# Mutations in a nanobody designed against Herpetosiphon glutaredoxin

The target is glutaredoxin from Herpetosiphon.

Target sequence: MDWQLYMRPGCHLCDEAEQWLEALAHEFQAQLVCINILDDITVYERYKYKIPVLQIAAQSWYYPFNETTIRNALNSIPNPNQGV

Starting nanobody (VHH), numbered sequentially along the chain: QVQLQESGGGLVQAGESLRLSCAASGGTSSTSPMGWFRQAPGKEREFVASILVSNGSTYAMDFVKGRFTISRDNSKNTLYLQMNSLKPEDTAVYYCAAFEKEYYGGYSYSTIYWGQGTQVTVSS

Folding the sequences together gives this model.
Amino acid sequence: MDWQLYMRPGCHLCDEAEQWLEALAHEFQAQLVCINILDDITVYERYKYKIPVLQIAAQSWYYPFNETTIRNALNSIPNPNQGV
Amino acid sequence: QVQLQESGGGLVQAGESLRLSCAASGGTSSTSPMGWFRQAPGKEREFVASILVSNGSTYAMDFVKGRFTISRDNSKNTLYLQMNSLKPEDTAVYYCAAFEKEYYGGYSYSTIYWGQGTQVTVSS
Repeated sequence: MDWQLYMRPGCHLCDEAEQWLEALAHEFQAQLVCINILDDITVYERYKYKIPVLQIAAQSWYYPFNETTIRNALNSIPNPNQGV
Repeated sequence: QVQLQESGGGLVQAGESLRLSCAASGGTSSTSPMGWFRQAPGKEREFVASILVSNGSTYAMDFVKGRFTISRDNSKNTLYLQMNSLKPEDTAVYYCAAFEKEYYGGYSYSTIYWGQGTQVTVSS
């Protein structure tokens, strides 16, 4: 499952989030996909003051968030077990 | 492809220090971040710390914060992990890791490459 991180080059908060998100995504057997908002004017206008933004399935997290926040959210999601 | 070789592991007593090294070759400017993971017997591999190659920004997990320091020597393409105040629970095989990015327009994703691992054993 792909996790999406909206970011841009030169964003220090994005740089920090990328590092722990790469590791956390690996632990949860997910793929982190980084989306550079500079590549689409509509995406840029939507997110330019909000990055970093993390999107997993239908949920979005806007800064501030950290590794603990996201780990707790992932562990507390009332999903059916993987066996279903 | 990036190739990673760790060294510096060993047997130490609790409270002592070790410095791990990871020599990297074959990487590119897209080989970032680089970092350390560890795996204790019977446990899953867990993230320890990383550094962004482009600007030197670091991140470390809370369970090692203040005790472990990650750094990189750009001239030697060598990653270091300084481990101070070692505890028996730090006993693990330590793996160097590198993330090689691929870009597709404005999207990027990473492939993880691993070293062979170096054993760290901390006796009480």

All structures and outcomes here are computed rather than measured, with each verdict on binding drawn from an assessment of the predicted interface.

## S to N at position 57

Mutating S to N at position 57, in CDR2 of the binder, has a negative predicted effect. S57 hydrogen bonds to target Q19 through both its backbone and its side chain, whereas N57 keeps only the backbone bond. Nearby, a backbone bond to Q19 shifts from binder I51 to S50. The short hydroxyl probably fits here better than an amide, and the starting design remains the parent sequence.

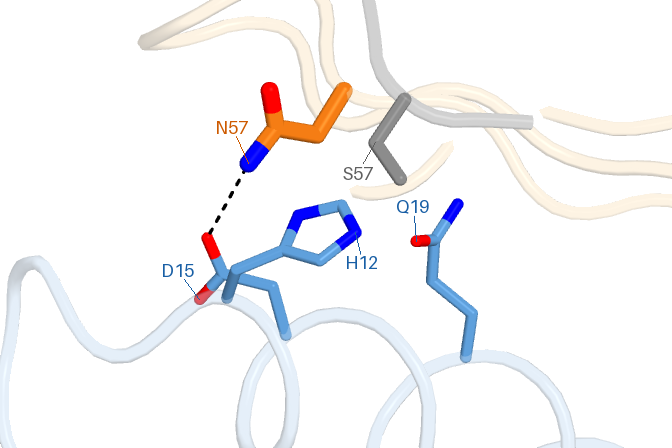
S to N at position 57, with the old side chain in gray, the new one in orange and target H12, D15 and Q19 in blue. In every panel, a dashed line is a polar contact in that particular model; the text goes by what most predictions agree on, which may be fewer bonds.

## Y to S at position 104

The design with Y to S at position 104, in CDR3, is a poorer predicted binder than the parent sequence. Neither residue makes lasting contact with the target, so the contacts do not explain the loss.

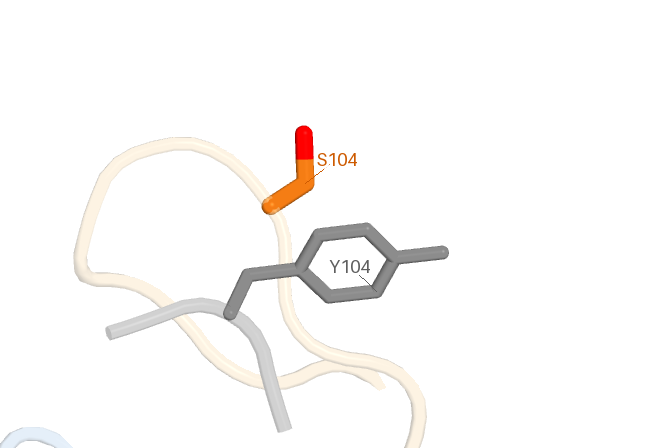
Y to S at position 104, with no target residue near enough to show.

## L to Y at position 52

With L to Y at position 52, in CDR2, the modelled interface deteriorates sharply. L52 rests against D15 and Q19 on a target helix, while the mutant cannot be placed on the target with confidence. A plausible reading is that the space suits a compact aliphatic side chain and cannot hold a long, rigid ring.

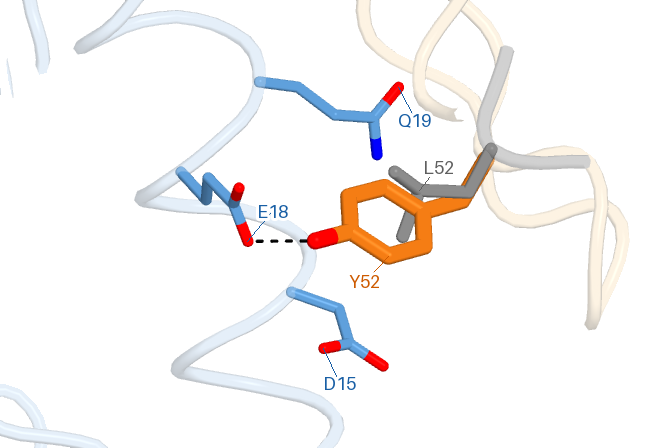
L to Y at position 52, beside target D15, E18 and Q19.

## S to Q at position 110

The calculation strongly disfavors S to Q at position 110, in CDR3. In the parent sequence, S110 links two parts of the target, hydrogen bonding to helix residue E22 through its hydroxyl and to strand residue Q31 through its backbone. The mutant has no reliable binding mode. Glutamine can also donate hydrogen bonds, but it may be too long for this junction.

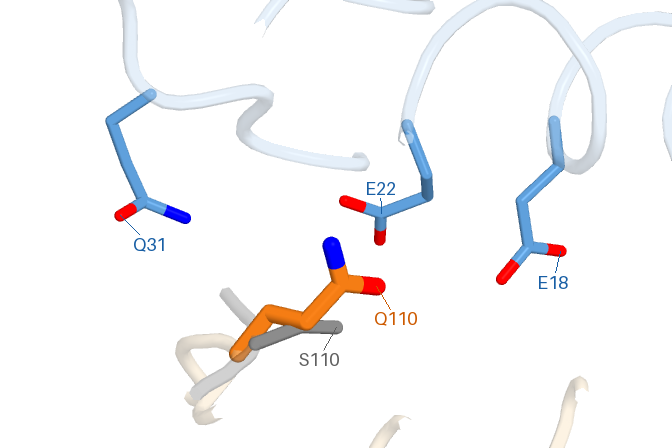
S to Q at position 110, overlaid on the parent pose with target E18, E22 and Q31.

## S to D at position 57

Changing S to D at position 57 makes the nanobody less likely to bind, by the model. The serine's hydrogen bonds to target Q19 give way to glancing contact with H12 and Q19, and binder N55 loses its bond to target D15. As with asparagine, a larger polar group seems unable to reproduce the serine's geometry in CDR2.

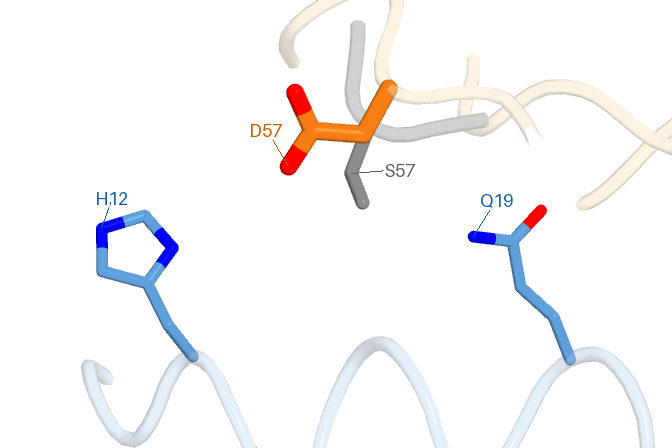
S to D at position 57, near target H12 and Q19.

## S to L at position 50

The predicted effect of S to L at position 50, in CDR2, is strongly negative. S50 forms a hydrogen bond with target Q19, and the mutant yields no dependable complex. Leucine has no polar group to replace the hydroxyl, and its bulk probably crowds the helix.

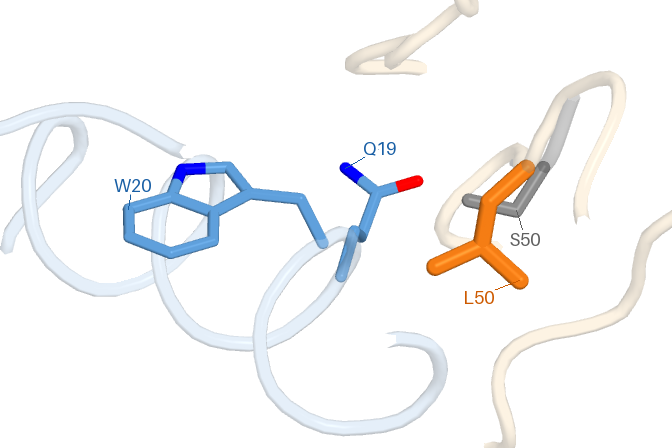
S to L at position 50, overlaid on the parent pose with target Q19 and W20.

## T to I at position 31

Mutating T to I at position 31, in CDR1, gives a better predicted binder. The mutation replaces a hydroxyl with hydrocarbon while keeping a branched side chain. Neither residue engages the target consistently, which leaves the gain unexplained by contacts. This design becomes the parent sequence.

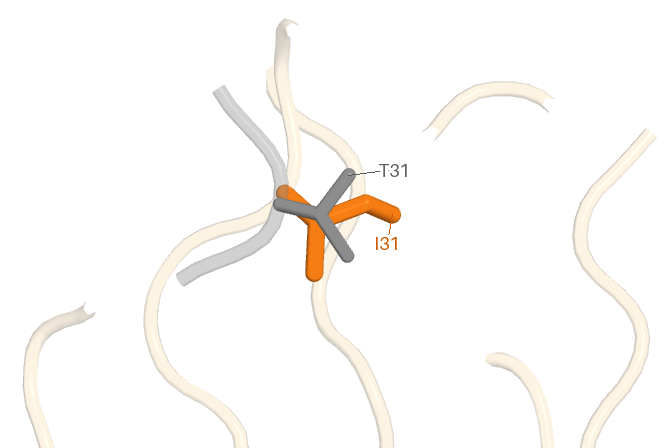
T to I at position 31, with no target residue within drawing range.

## P to M at position 33

The modelled interface improves with P to M at position 33, also in CDR1. The proline only grazes target E18, Q19 and E22, whereas M33 lies against Q19 and E22. Its longer, flexible side chain probably fills a gap over the helix, where even polar residues offer methylene groups for nonpolar contact. The parent sequence now carries both I31 and M33.

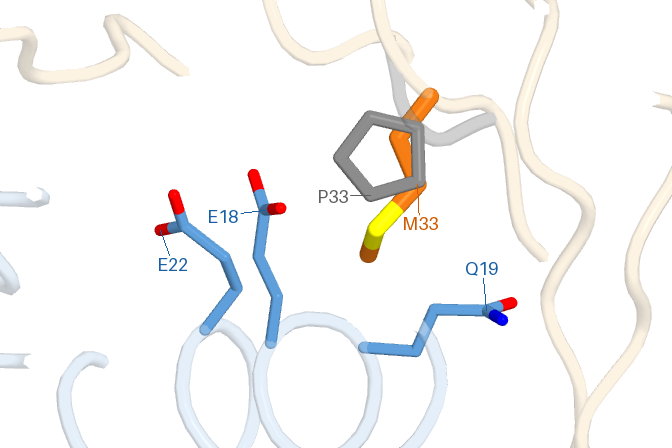
P to M at position 33, beside target E18, Q19 and E22.

## S to N at position 50

Relative to the updated parent sequence, S to N at position 50 is disfavored by the calculation. N50 keeps a hydrogen bond to target Q19, adds a bond to its backbone and presses against it. However, binder N55 loses its bond to target D15, and binder F47 loses contact with target W20. Binder F37 moves from target A23 to H26, and binder S57 gains a bond to Q19. Making room for the amide appears to cost more elsewhere than it gains locally.

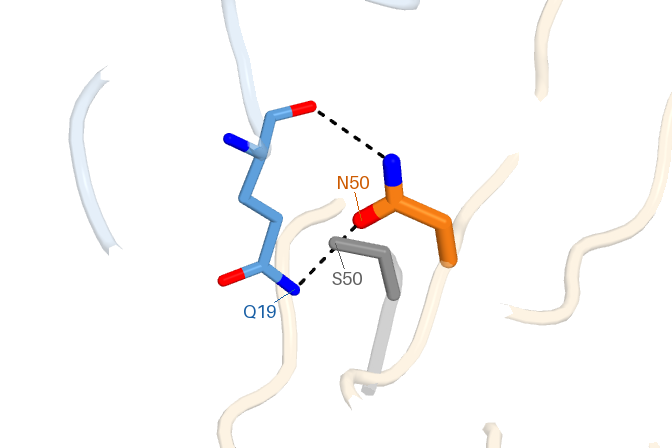
S to N at position 50, next to target Q19.

## Y to V at position 107

A poorer predicted binder results from Y to V at position 107, in CDR3. Y107 covers both V33 and I35 on the target strand, but V107 reaches only V33. Binder Y59 also loses contact with target E16, while binder S57 gains a hydrogen bond to target Q19. Valine is hydrophobic but seems too short to span this nonpolar patch.

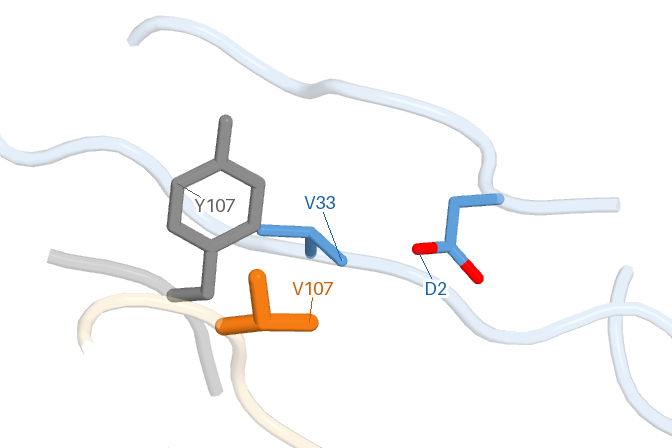
Y to V at position 107, with the parent binder overlaid on the new pose near target D2 and V33.

## S to F at position 50

By the model, S to F at position 50 leaves the design far less likely to bind. The hydroxyl that bonds to target Q19 is removed, and no trustworthy arrangement of the two proteins emerges. Together with leucine and asparagine, this suggests a tight polar site, where a larger polar residue is costly and a larger nonpolar one much more so.

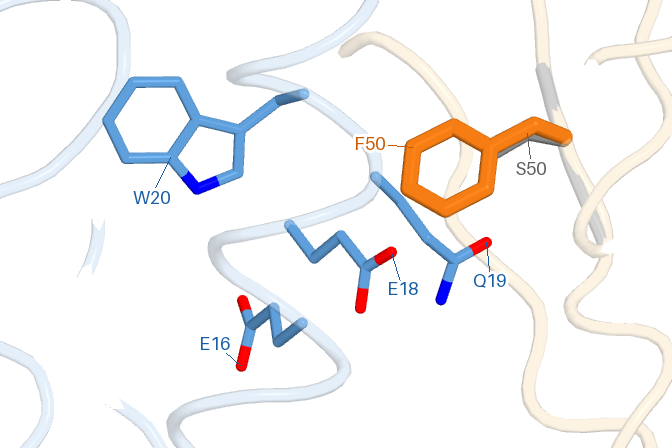
S to F at position 50, overlaid on the parent pose with target E16, E18, Q19 and W20.

## I to T at position 112

The mutation of I to T at position 112, in CDR3, has a negative predicted effect. I112 sits against target H26, which T112 does not consistently reach. The smaller, more polar threonine probably offers too little hydrocarbon surface to the histidine.

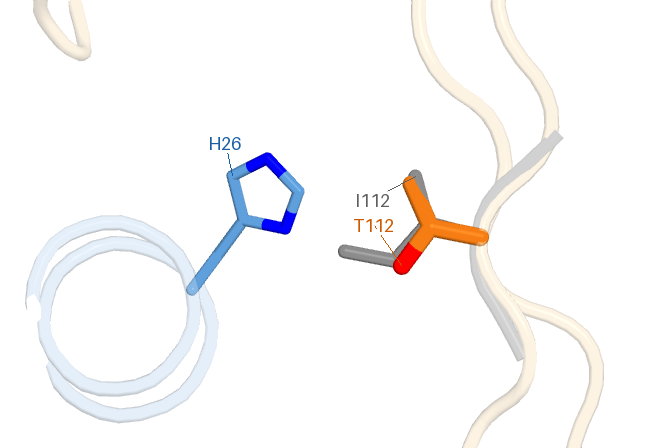
I to T at position 112, near target H26.

## G to H at position 106

Predicted binding is essentially unchanged by G to H at position 106, in CDR3. The main-chain hydrogen bond with target N36 persists, and the new ring adds contact with target D39. There appears to be room for a side chain here, but filling it brings no clear benefit, so the parent sequence keeps G106.

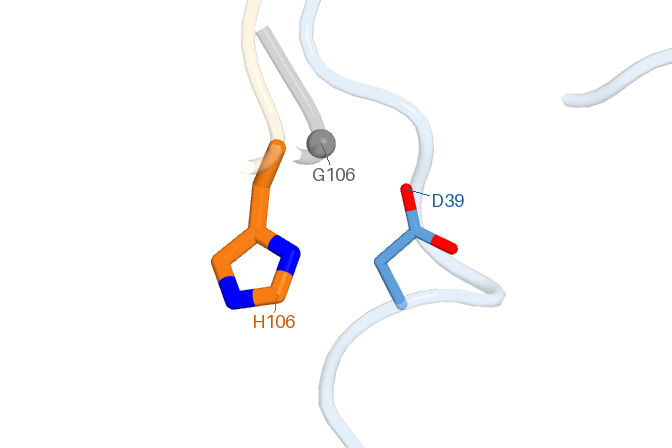
G to H at position 106, beside target D39.

## G to D at position 106

The modelled interface deteriorates with G to D at position 106. Like histidine, D106 preserves the backbone bond with target N36 and touches target D39, but it also brings a negative charge close to target D40. Repulsion between the carboxylates is the likely difference.

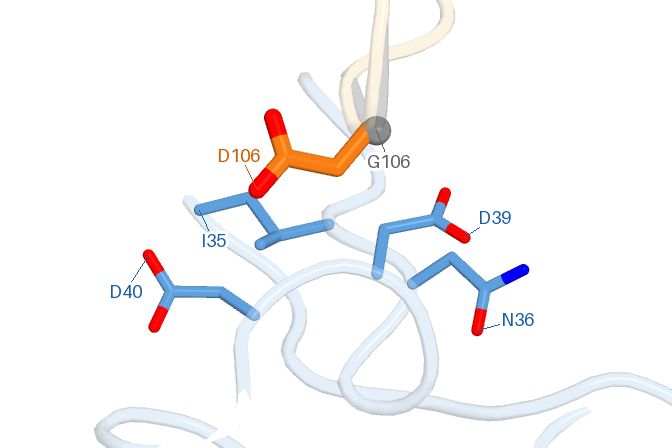
G to D at position 106, with target I35, N36, D39 and D40.

## G to R at position 106

The calculation neither favors nor disfavors G to R at position 106. R106 retains the backbone bond with target N36, lies along I35 and D39, and forms a salt bridge with D40. The cost of desolvating and ordering a long charged side chain may offset these additions. The mutation is not carried forward.

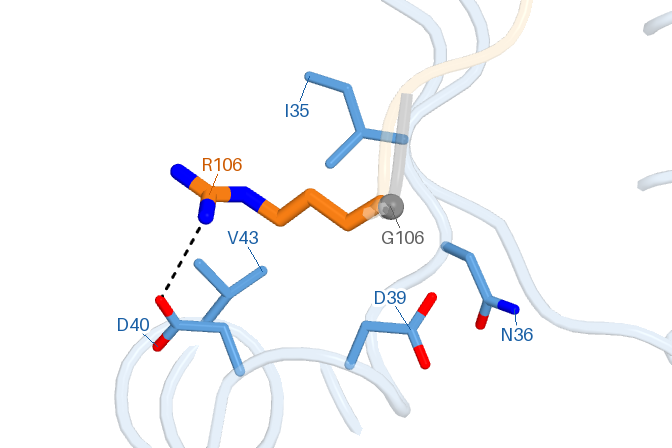
G to R at position 106, with target I35, N36, D39, D40 and V43.

## S to R at position 110

The design with S to R at position 110 is a poorer predicted binder. In place of the serine's hydrogen bonds, R110 forms a salt bridge with target E22, bonds to the backbone of A30 and leans on Q31. Binder S57 also gains a bond to target Q19. Against this, binder G106 loses its backbone bond with target N36, and binder Y107 and Y59 lose target I35 and E16, respectively. The long side chain seems to fit only by loosening CDR3 from the strand.

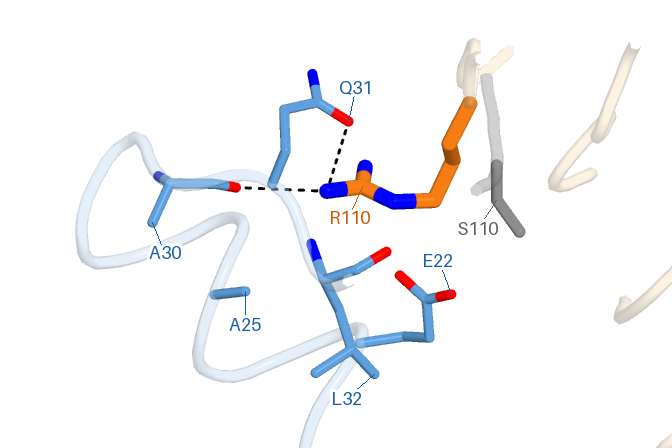
S to R at position 110, among target E22, A25, A30, Q31 and L32.

## S to G at position 108

With S to G at position 108, in CDR3, the design is about as likely to bind as the parent sequence, by the model. The hydrogen bond with target C34 runs between backbones and survives removal of the side chain. Binder K101 gains a salt bridge with target E22, without an overall advantage. The serine side chain appears dispensable, although the parent sequence retains it.

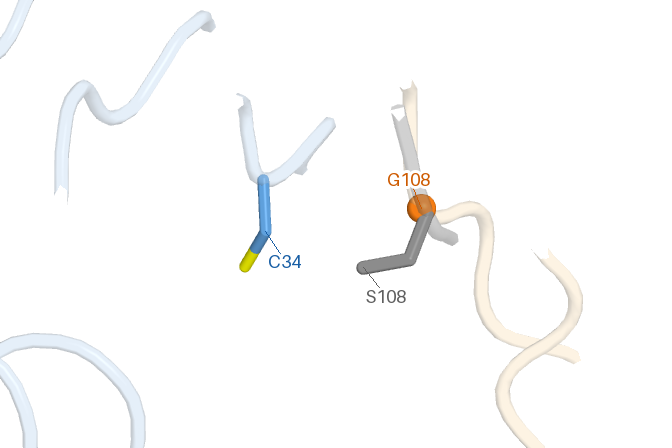
S to G at position 108, next to target C34.

## I to A at position 112

Changing I to A at position 112 has a strongly negative predicted effect. As with threonine, the contact with target H26 disappears. The contacts alone do not explain why alanine fares worse, but the trend is consistent with a need for side-chain bulk here.

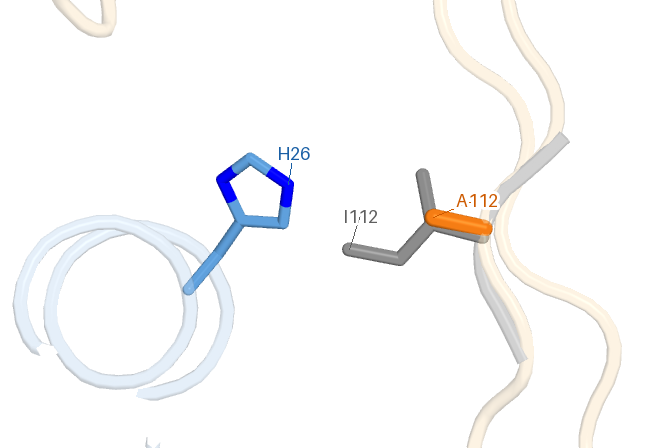
I to A at position 112, near target H26.

## Final design

The best design carries T to I at position 31 and P to M at position 33, both in CDR1. It is a far better predicted binder than the starting nanobody, and its interface is modelled with confidence.

Final sequence: QVQLQESGGGLVQAGESLRLSCAASGGTSSISMMGWFRQAPGKEREFVASILVSNGSTYAMDFVKGRFTISRDNSKNTLYLQMNSLKPEDTAVYYCAAFEKEYYGGYSYSTIYWGQGTQVTVSS

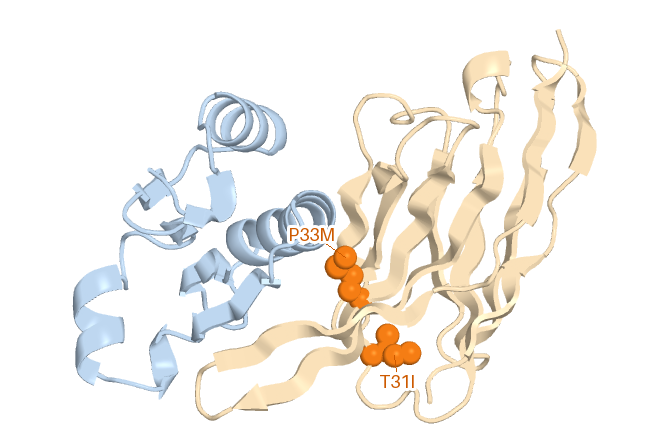
The whole final complex, with the target in pale blue, the binder in pale orange and the side chains that differ from the start as orange spheres.

## What the predictions favor against this target

The predictions favor a binder that holds both the target helix spanning D15 to H26 and the strand from Q31 to N36. Around target Q19, they prefer a small hydroxyl at binder position 50, leucine over tyrosine at 52, and a flexible nonpolar residue with the reach of methionine at 33. Serine is preferred to asparagine or aspartate at 57 in the starting design, although it makes no steady contact in the final one. Farther along the helix, target H26 is best met by a bulky hydrophobic residue such as isoleucine at 112.

Along the strand, binder positions 106 and 108 pair with the target backbone and tolerate some side-chain variation, though an acid at 106, near target D40, is disfavored. Position 107 does best with a side chain large enough to cover target V33 and I35, and position 110 with a small hydrogen-bond donor for target E22. Binder I31 and Y104 are also preferred, for reasons the contacts do not reveal.

The rest of the modelled interface is untested by mutation. It includes the hydrogen bond from binder N55 to target D15, the salt bridge from binder K101 to target E18, and contacts from binder F37, F47, Y59, M61, F99, Y109 and W114.

The predictions argue chiefly against enlarging positions 50, 52 and 110 or shrinking positions 107 and 112. They give no reward for the added salt bridges seen here, and they disfavor designs that gain local hydrogen bonds while giving up established contacts along the helix or strand.